Building a small helical binder around an arginine on acylphosphatase

An arginine is the most distinctive feature of this site. It sits in a helix, next to a loop that ends in a tyrosine, and it offers a positive charge to anything that docks there. The target is acylphosphatase from Marinobacter nauticus, an enzyme that hydrolyses acyl phosphates, and the binder is a 74-residue minibinder. Nothing here was measured: structures and binding outcomes alike are computational predictions.

Target sequence: MTINRWHLLVSGKVQGVYYRASTEQKARELGLTGWVRNLPDGRVEIVAEGEPLQLKALHEWCHEGPERAVVDEVAAQELPATQEFTDFRTTH
Starting binder: GELTPEEEKMIRPMVEDIIDSKEFRGEGELLKSTRDGIVIKFKSPEAYEKFKEMAREAMPRKHFERLMRHLRVQ

A model of the two together, with the target as the first chain:
């Protein structure tokens, strides 16, 4: 079993459109841990840990997001996993 | 009528995402989200109108209508 860590930055009309809660739901469905938050600059920031295929699925979903979102860009960076998370949660 | 626990669970994250968005941040504060209602303190009447506009666009009509019925402005 391989655990990877991805850092994602989502740009567009992605705040105030249920993006954080939708991300949390999707990540939990995929069995990923980590967090999602709204940044002051208008982007959504995600840190997720889990298996590579599930991380890829989350990354692909982030380009679509919930119905009201308009996603312009998803910047992704792979990082060494720390396995510090026990759940996936929305944060501030 | 009170919001059911299920209704609150669906509506609260939508309200929180609006409150904590770049477009709205600093214009209002969610004070309480319970079965008695959702209480928001707005900094101005303009902030309240902007919240309504954002909420109408961000959520299904059904959820928006339930939110507006149970929203209390402080």

The arginine is the target's Arg20. Around it lie the loop from Gln15 to Tyr18, the strand residues Asn38, Leu39 and Gly42, and Pro40, Asp41, Arg68 and His92. In the starting model, the binder's first helix supplies most of the contacts. Its Asp17 and Asp20 both form salt bridges with Arg20, and Asp17 also hydrogen-bonds to the backbone of the Gly16–Tyr18 loop. Each step below tests swaps on the best design so far, the template.

Take lysine in place of Arg25, in the loop after the binder's first helix: tighter, looser, or same binding? Looser, by prediction. Arg25 only grazes the target's Asn38, Leu39 and Pro40, and the lysine model is too uncertain to show what replaces that. Lysine keeps the positive charge, so charge alone is probably not what matters here. The template stays as it was.

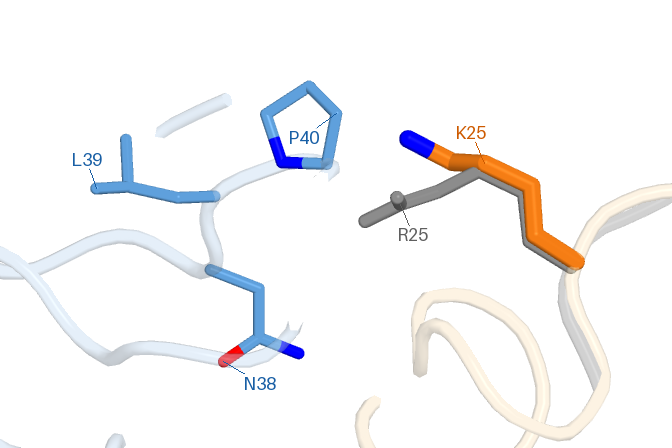
Close-up of lysine in place of Arg25, with the old side chain in gray, the new one in orange and the target's Asn38, Leu39 and Pro40 in blue. These views use one predicted model apiece and draw its polar contacts as dashes; some don't hold up in repeat predictions, and the text doesn't count them.

My supervisor asked me to check the next one: is the binder better with tyrosine in place of Met10, on the first helix? Yes, it is the better binder in the predictions. Met10 only brushed the target's Tyr18, whereas Tyr10 rests firmly against it, and nearby Met14 gains contact with Val17. A likely reason is that a large aromatic ring gives Tyr18 more surface to meet. Tyr10 joins the template.

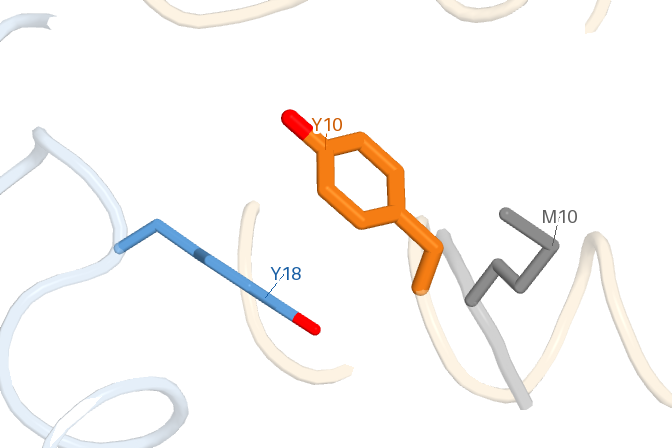
Close-up of tyrosine in place of Met10, beside the target's Tyr18.

Is glutamine in place of Arg25 a gain or a loss for binding? Seemingly a loss, as modelled. Both side chains merely skim the target's Pro40, so the contacts don't explain the drop. Glutamine is polar but uncharged and shorter, which may suit this spot less well. The template keeps Arg25.

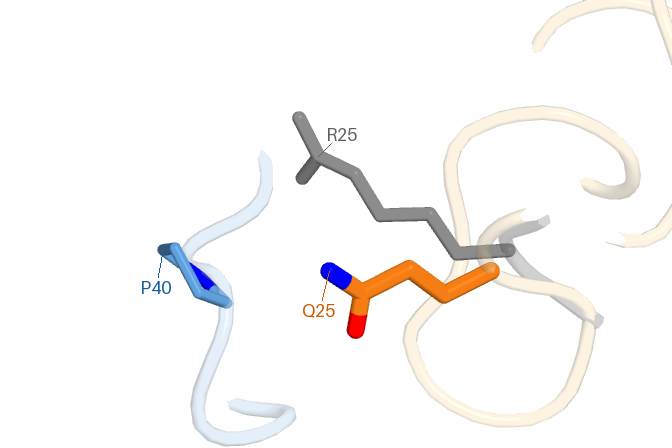
Close-up of glutamine in place of Arg25, near the target's Pro40.

Does glutamate in place of Asp17, in the middle of the first helix, cost us anything? Yes, a large predicted loss. Asp17 hydrogen-bonds to the backbone of the target's Gly16, Val17 and Tyr18, bonds to Asn38 and pairs with Arg20. With glutamate, the model no longer places the binder reliably. The charge is unchanged, so the extra length is the probable culprit in so crowded a spot. Asp17 stays.

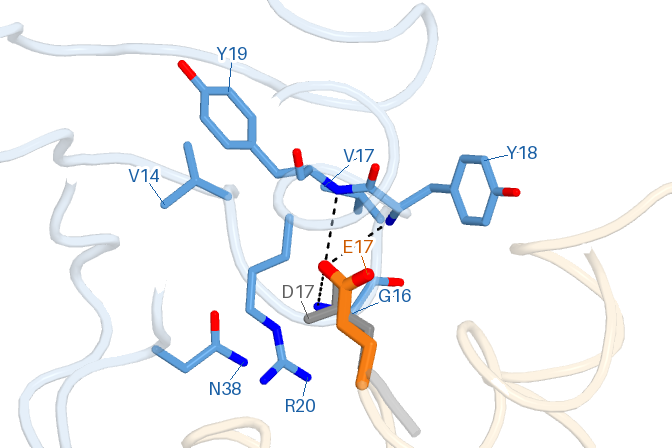
Close-up of glutamate in place of Asp17, among the target's Gly16, Val17, Tyr18, Arg20 and Asn38.

Is threonine in place of Ala58, on the binder's second helix, an improvement or a regression? A regression, and a large one in the predictions. Ala58 lightly touches the target's Gly16 and Arg68. Thr58 instead presses on Val17, while Tyr10 loses its contact with Tyr18 and Met14 its contact with Val17. The added bulk probably disturbs the neighboring fit. The template keeps alanine.

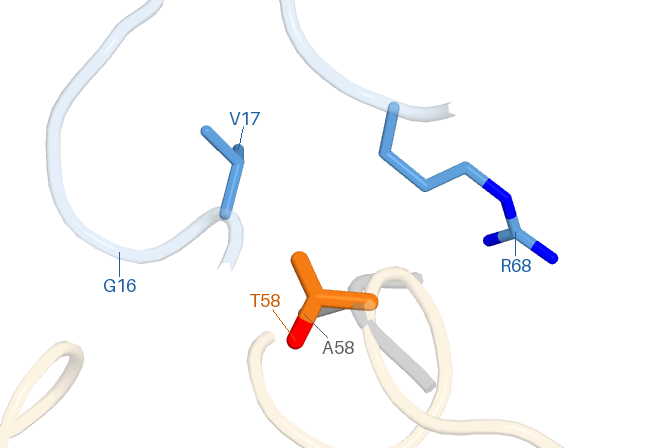
Close-up of threonine in place of Ala58, near the target's Gly16, Val17 and Arg68.

Suppose leucine took the place of Arg25. What would happen to binding? It would probably weaken. Leu25 makes no lasting contact with the target, and a new hydrogen bond from the backbone of the binder's Lys9 to Tyr18 does not make up for it. A greasy side chain has little to offer the polar groups nearby, which may be why. Arg25 remains.

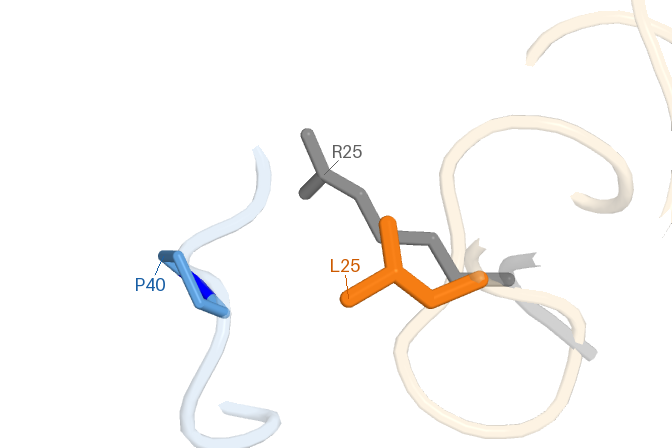
Close-up of leucine in place of Arg25, near the target's Pro40.

What of asparagine in place of Asp17: tighter, looser, or same? Much looser, by prediction. Asparagine is close to aspartate in size but has no charge, so it cannot form the salt bridge with the target's Arg20. That loss probably matters, though the variant's own model is too unsure to show its contacts. Asp17 stays in the template.

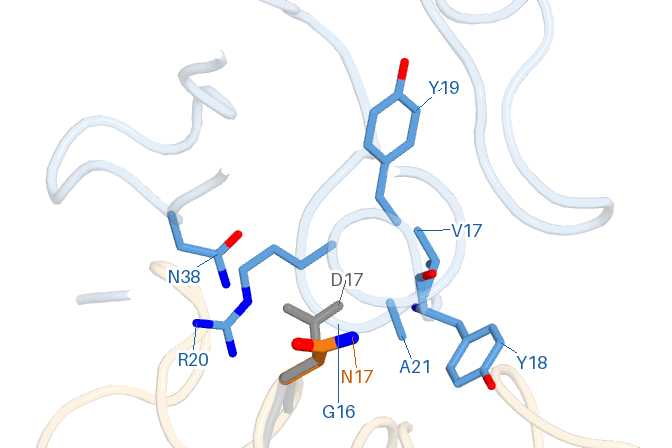
Close-up of asparagine in place of Asp17, laid onto the earlier design's pose, with the target's Gly16, Val17, Tyr18, Arg20 and Asn38.

Another check, this time of three swaps made together: isoleucine for Lys9, threonine for Ile18 and tyrosine for Lys22. Is this the better binder? No, it is predicted to be much poorer. In the template, Lys9 grazes the target's Tyr18, Ile18 sits against Gly16, and Lys22, just past the helix, lies along Asp41 and Gly42 while its backbone hydrogen-bonds to Gln15. None of these can be read dependably in the variant. Tyrosine does remove a positive charge near Asp41, but the blame can't be divided among the three. All are dropped.

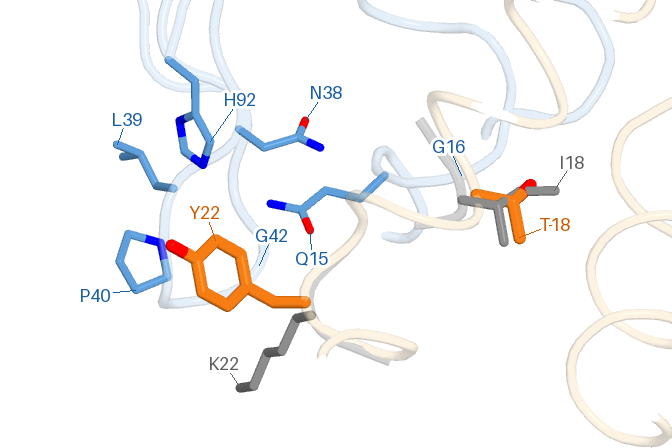
Close-up of tyrosine in place of Lys22 and threonine in place of Ile18, with the target's Gln15, Gly16, Asp41's neighbors Pro40 and Gly42, and His92.

Would methionine in place of Glu16, on the first helix, be a gain or a loss? Seemingly a loss, in the model's view. The hydrogen bond from the residue's backbone to the target's Arg20 survives the swap, so the listed contacts don't account for it. Losing a negative charge close to an arginine may be the reason. Glu16 stays.

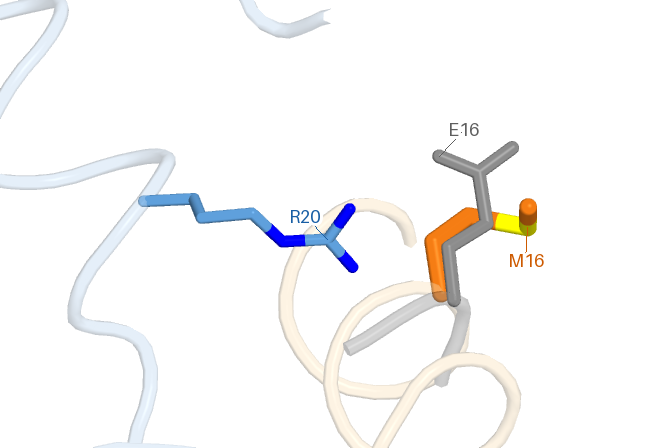
Close-up of methionine in place of Glu16, near the target's Arg20.

Does threonine in place of Lys9, near the start of the first helix, cost anything? No cost; predicted binding holds. Either side chain only skims the target's Tyr18, so this position probably carries little of the interface. With nothing gained, the template keeps lysine.

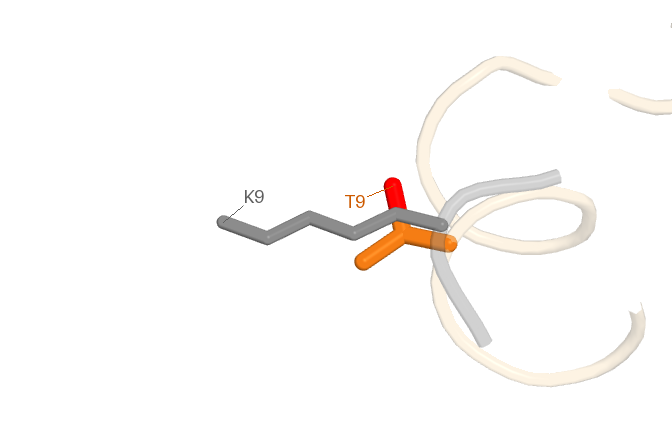
Close-up of threonine in place of Lys9, with no target residue close enough to be drawn.

Is proline in place of Ile18 an improvement or a regression over the template? A severe regression, by prediction. Ile18 rests on the target's Gly16, and that contact can't be confirmed in the variant. Proline fits poorly inside a helix, and this helix holds the key aspartates, so a distorted helix is the likely cause. Ile18 stays.

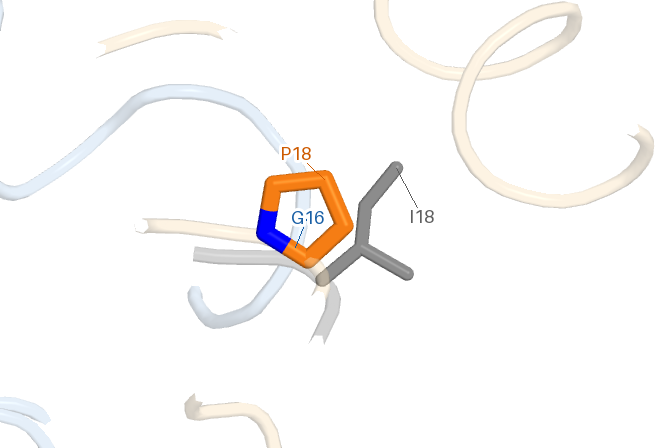
Close-up of proline in place of Ile18, near the target's Gly16.

And if leucine were introduced at Ile18 instead? Probably little change at all in predicted binding. Leucine is also greasy, similar in size and at home in a helix, and it sits against the target's Gly16 just as isoleucine does. The template is unchanged.

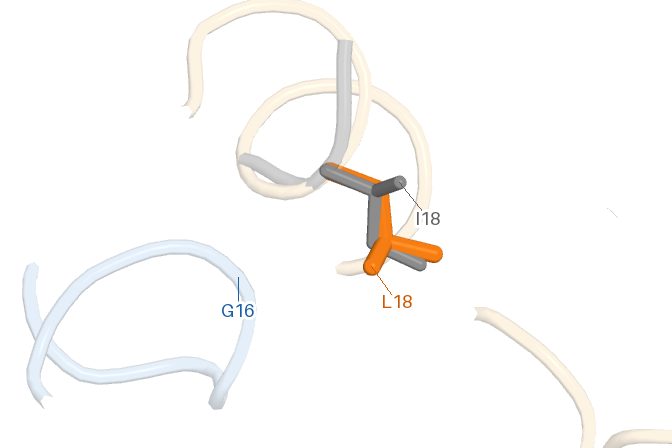
Close-up of leucine in place of Ile18, near the target's Gly16.

Three swaps again: alanine for Asp20, arginine for Lys22 and leucine for Glu57. Tighter, looser, or same? Far looser, as computed. Asp20, late in the first helix, has a salt bridge with the target's Arg20, and its backbone bonds to Asn38. The backbones of Lys22 and Glu57, the latter on the second helix, bond to Gln15 and Arg68. The variant's model is too doubtful to show what remains. Losing Asp20's charge would fit the result, but no single swap can be blamed. The template carries on without them.

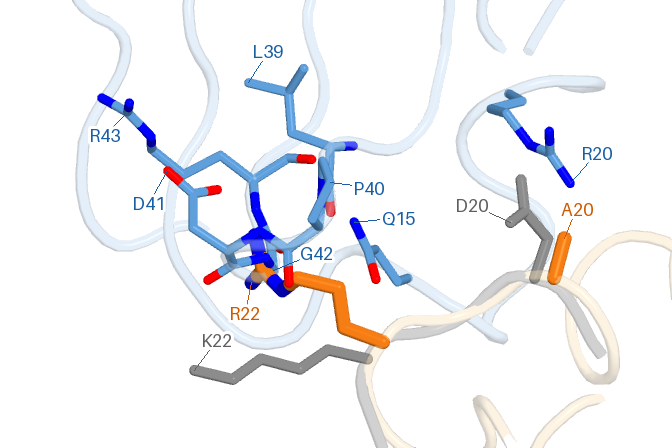
Close-up of arginine in place of Lys22 and alanine in place of Asp20, laid onto the earlier design's pose, with the target's Gln15, Arg20, Asp41 and Gly42.

One more for my supervisor: is the binder better with glycine in place of Tyr10? No, it is predicted to be poorer. Tyr10 lies against the target's Tyr18, while glycine, having no side chain, can do little more than graze it. The lost aromatic surface is the likely reason. Tyr10 stays.

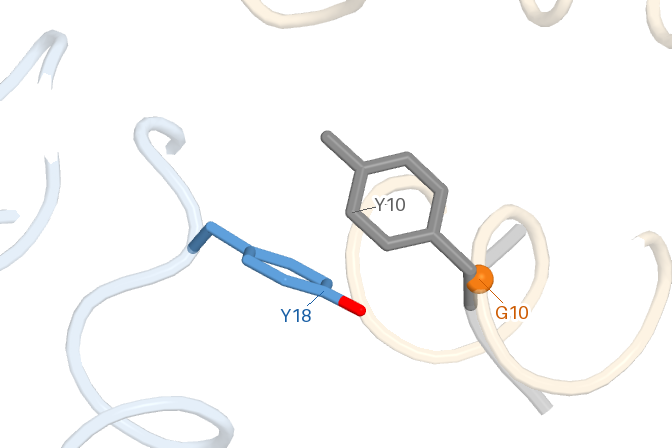
Close-up of glycine in place of Tyr10, near the target's Tyr18.

Is tryptophan in place of Met14, one helical turn on from Tyr10, a gain or a loss? Seemingly a gain, in the predictions. Both side chains pack against the target's Val17 and Tyr18, and with tryptophan the binder's Pro13 also reaches Ala21. Tryptophan's larger aromatic surface probably covers this patch better. Trp14 enters the template.

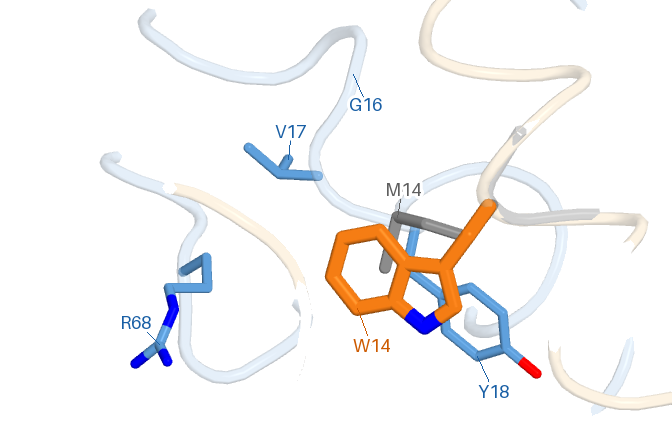
Close-up of tryptophan in place of Met14, with the target's Gly16, Val17, Tyr18 and Arg68.

Does aspartate in place of Glu16 cost us anything? Yes, some binding is lost, by prediction. The backbone bond to the target's Arg20 remains, but Pro13 loses its contact with Ala21. The charge is kept, so the shorter side chain may simply fail to make use of it here. Glu16 stays.

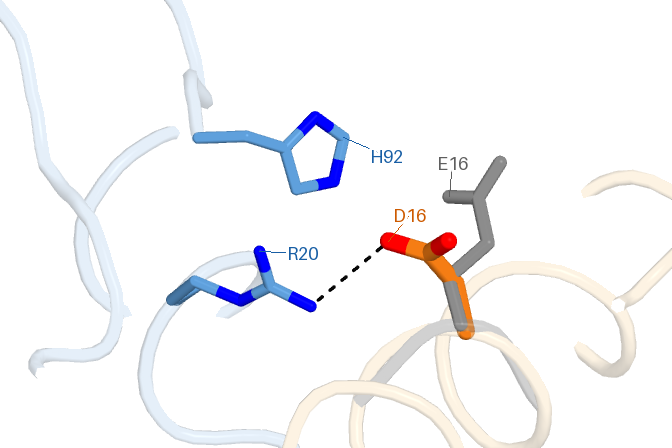
Close-up of aspartate in place of Glu16, near the target's Arg20 and His92.

Now glutamate for Pro13, histidine for Ser21 and phenylalanine for Tyr48, all at once: an improvement or a regression? An improvement, as modelled. On the first helix, Glu13 keeps Pro13's contacts with the target's Tyr18 and Ala21 and adds a hydrogen bond to Tyr18. His21, just after that helix, still lies against Gln15, and residue 48, on the second helix, touches nothing steadily before or after. Elsewhere, Arg25's side chain now bonds to the backbone of Asn38 and packs on Pro40, while Lys22 loses Asp41. The new polar bond at Glu13 may help, but the three swaps were never separated. All join the template.

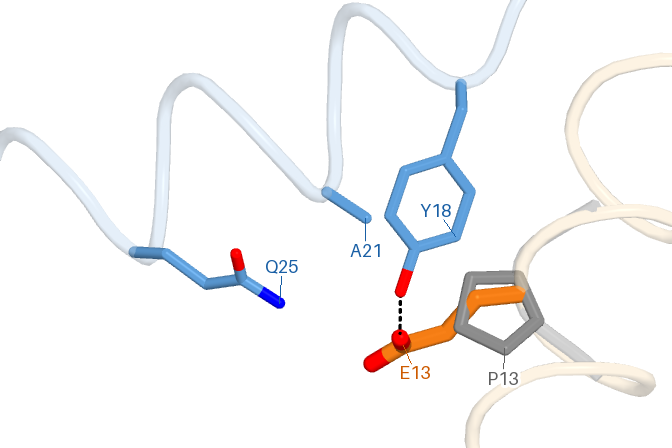
Close-up of glutamate in place of Pro13, with the target's Tyr18, Ala21 and Gln25.

Suppose aspartate were introduced at Glu16 in this updated template. What would happen? Binding would likely improve. The backbone bond to the target's Arg20 persists, and Asp16 now adds a salt bridge with Arg20 and both a hydrogen bond and packing at His92, which Asp20 also meets. Opposite charges in contact offer a plausible reason. The same swap was predicted to hurt before the previous three changes, so its value seems to depend on its surroundings, though which change matters is unknown. Asp16 is carried forward.

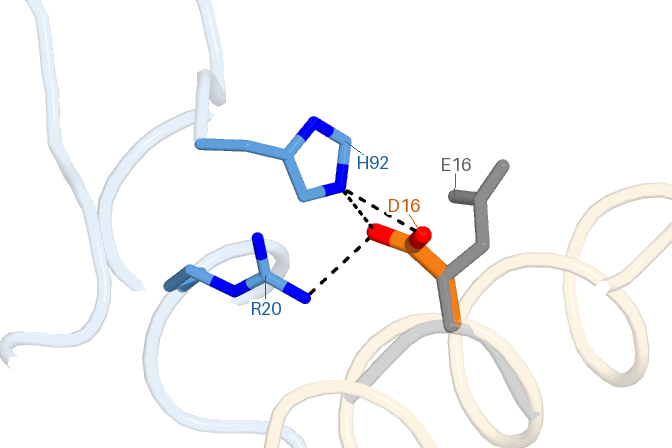
Close-up of aspartate in place of Glu16 in the updated template, with the target's Arg20 and His92.

That last template is the best design overall, predicted to bind far better than the start.

Final binder: GELTPEEEKYIREWVDDIIDHKEFRGEGELLKSTRDGIVIKFKSPEAFEKFKEMAREAMPRKHFERLMRHLRVQ

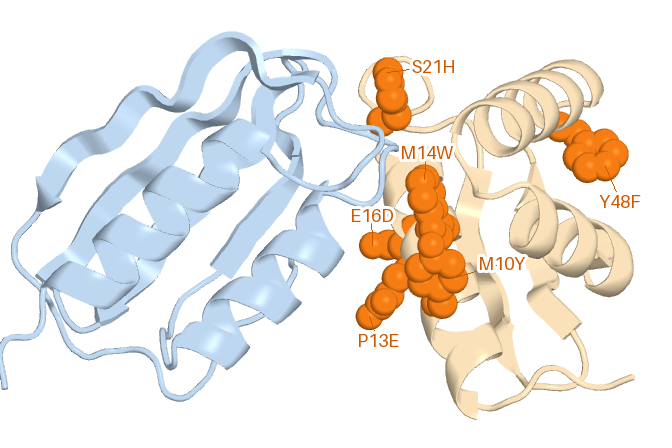
The whole final complex, with the target in pale blue, the binder in pale orange and the side chains that differ from the start as orange spheres.

What does this target want from a binder? The predictions favor a first helix that brings negative charge to the target's Arg20. Position 17 is the strictest: it wants aspartate, since both a longer acid and an uncharged look-alike were predicted to fail badly. Asp20 makes a similar salt bridge and is best kept, though its removal was tested only alongside other swaps. At position 16, aspartate is favored in the final setting, glutamate in the earlier one, and methionine looked worse than glutamate.

Beside the charges, the target's Val17 and Tyr18 favor broad aromatic side chains: tyrosine at position 10 and tryptophan at 14. Glutamate at 13 may add a useful polar bond to Tyr18, but it arrived with other changes. Position 18 accepts isoleucine or leucine, and proline should be avoided there. Position 25 favors arginine over lysine, glutamine or leucine. Position 58 is best left small, as threonine appears to crowd the site. Position 9 tolerates threonine as well as lysine, so effort is better spent elsewhere.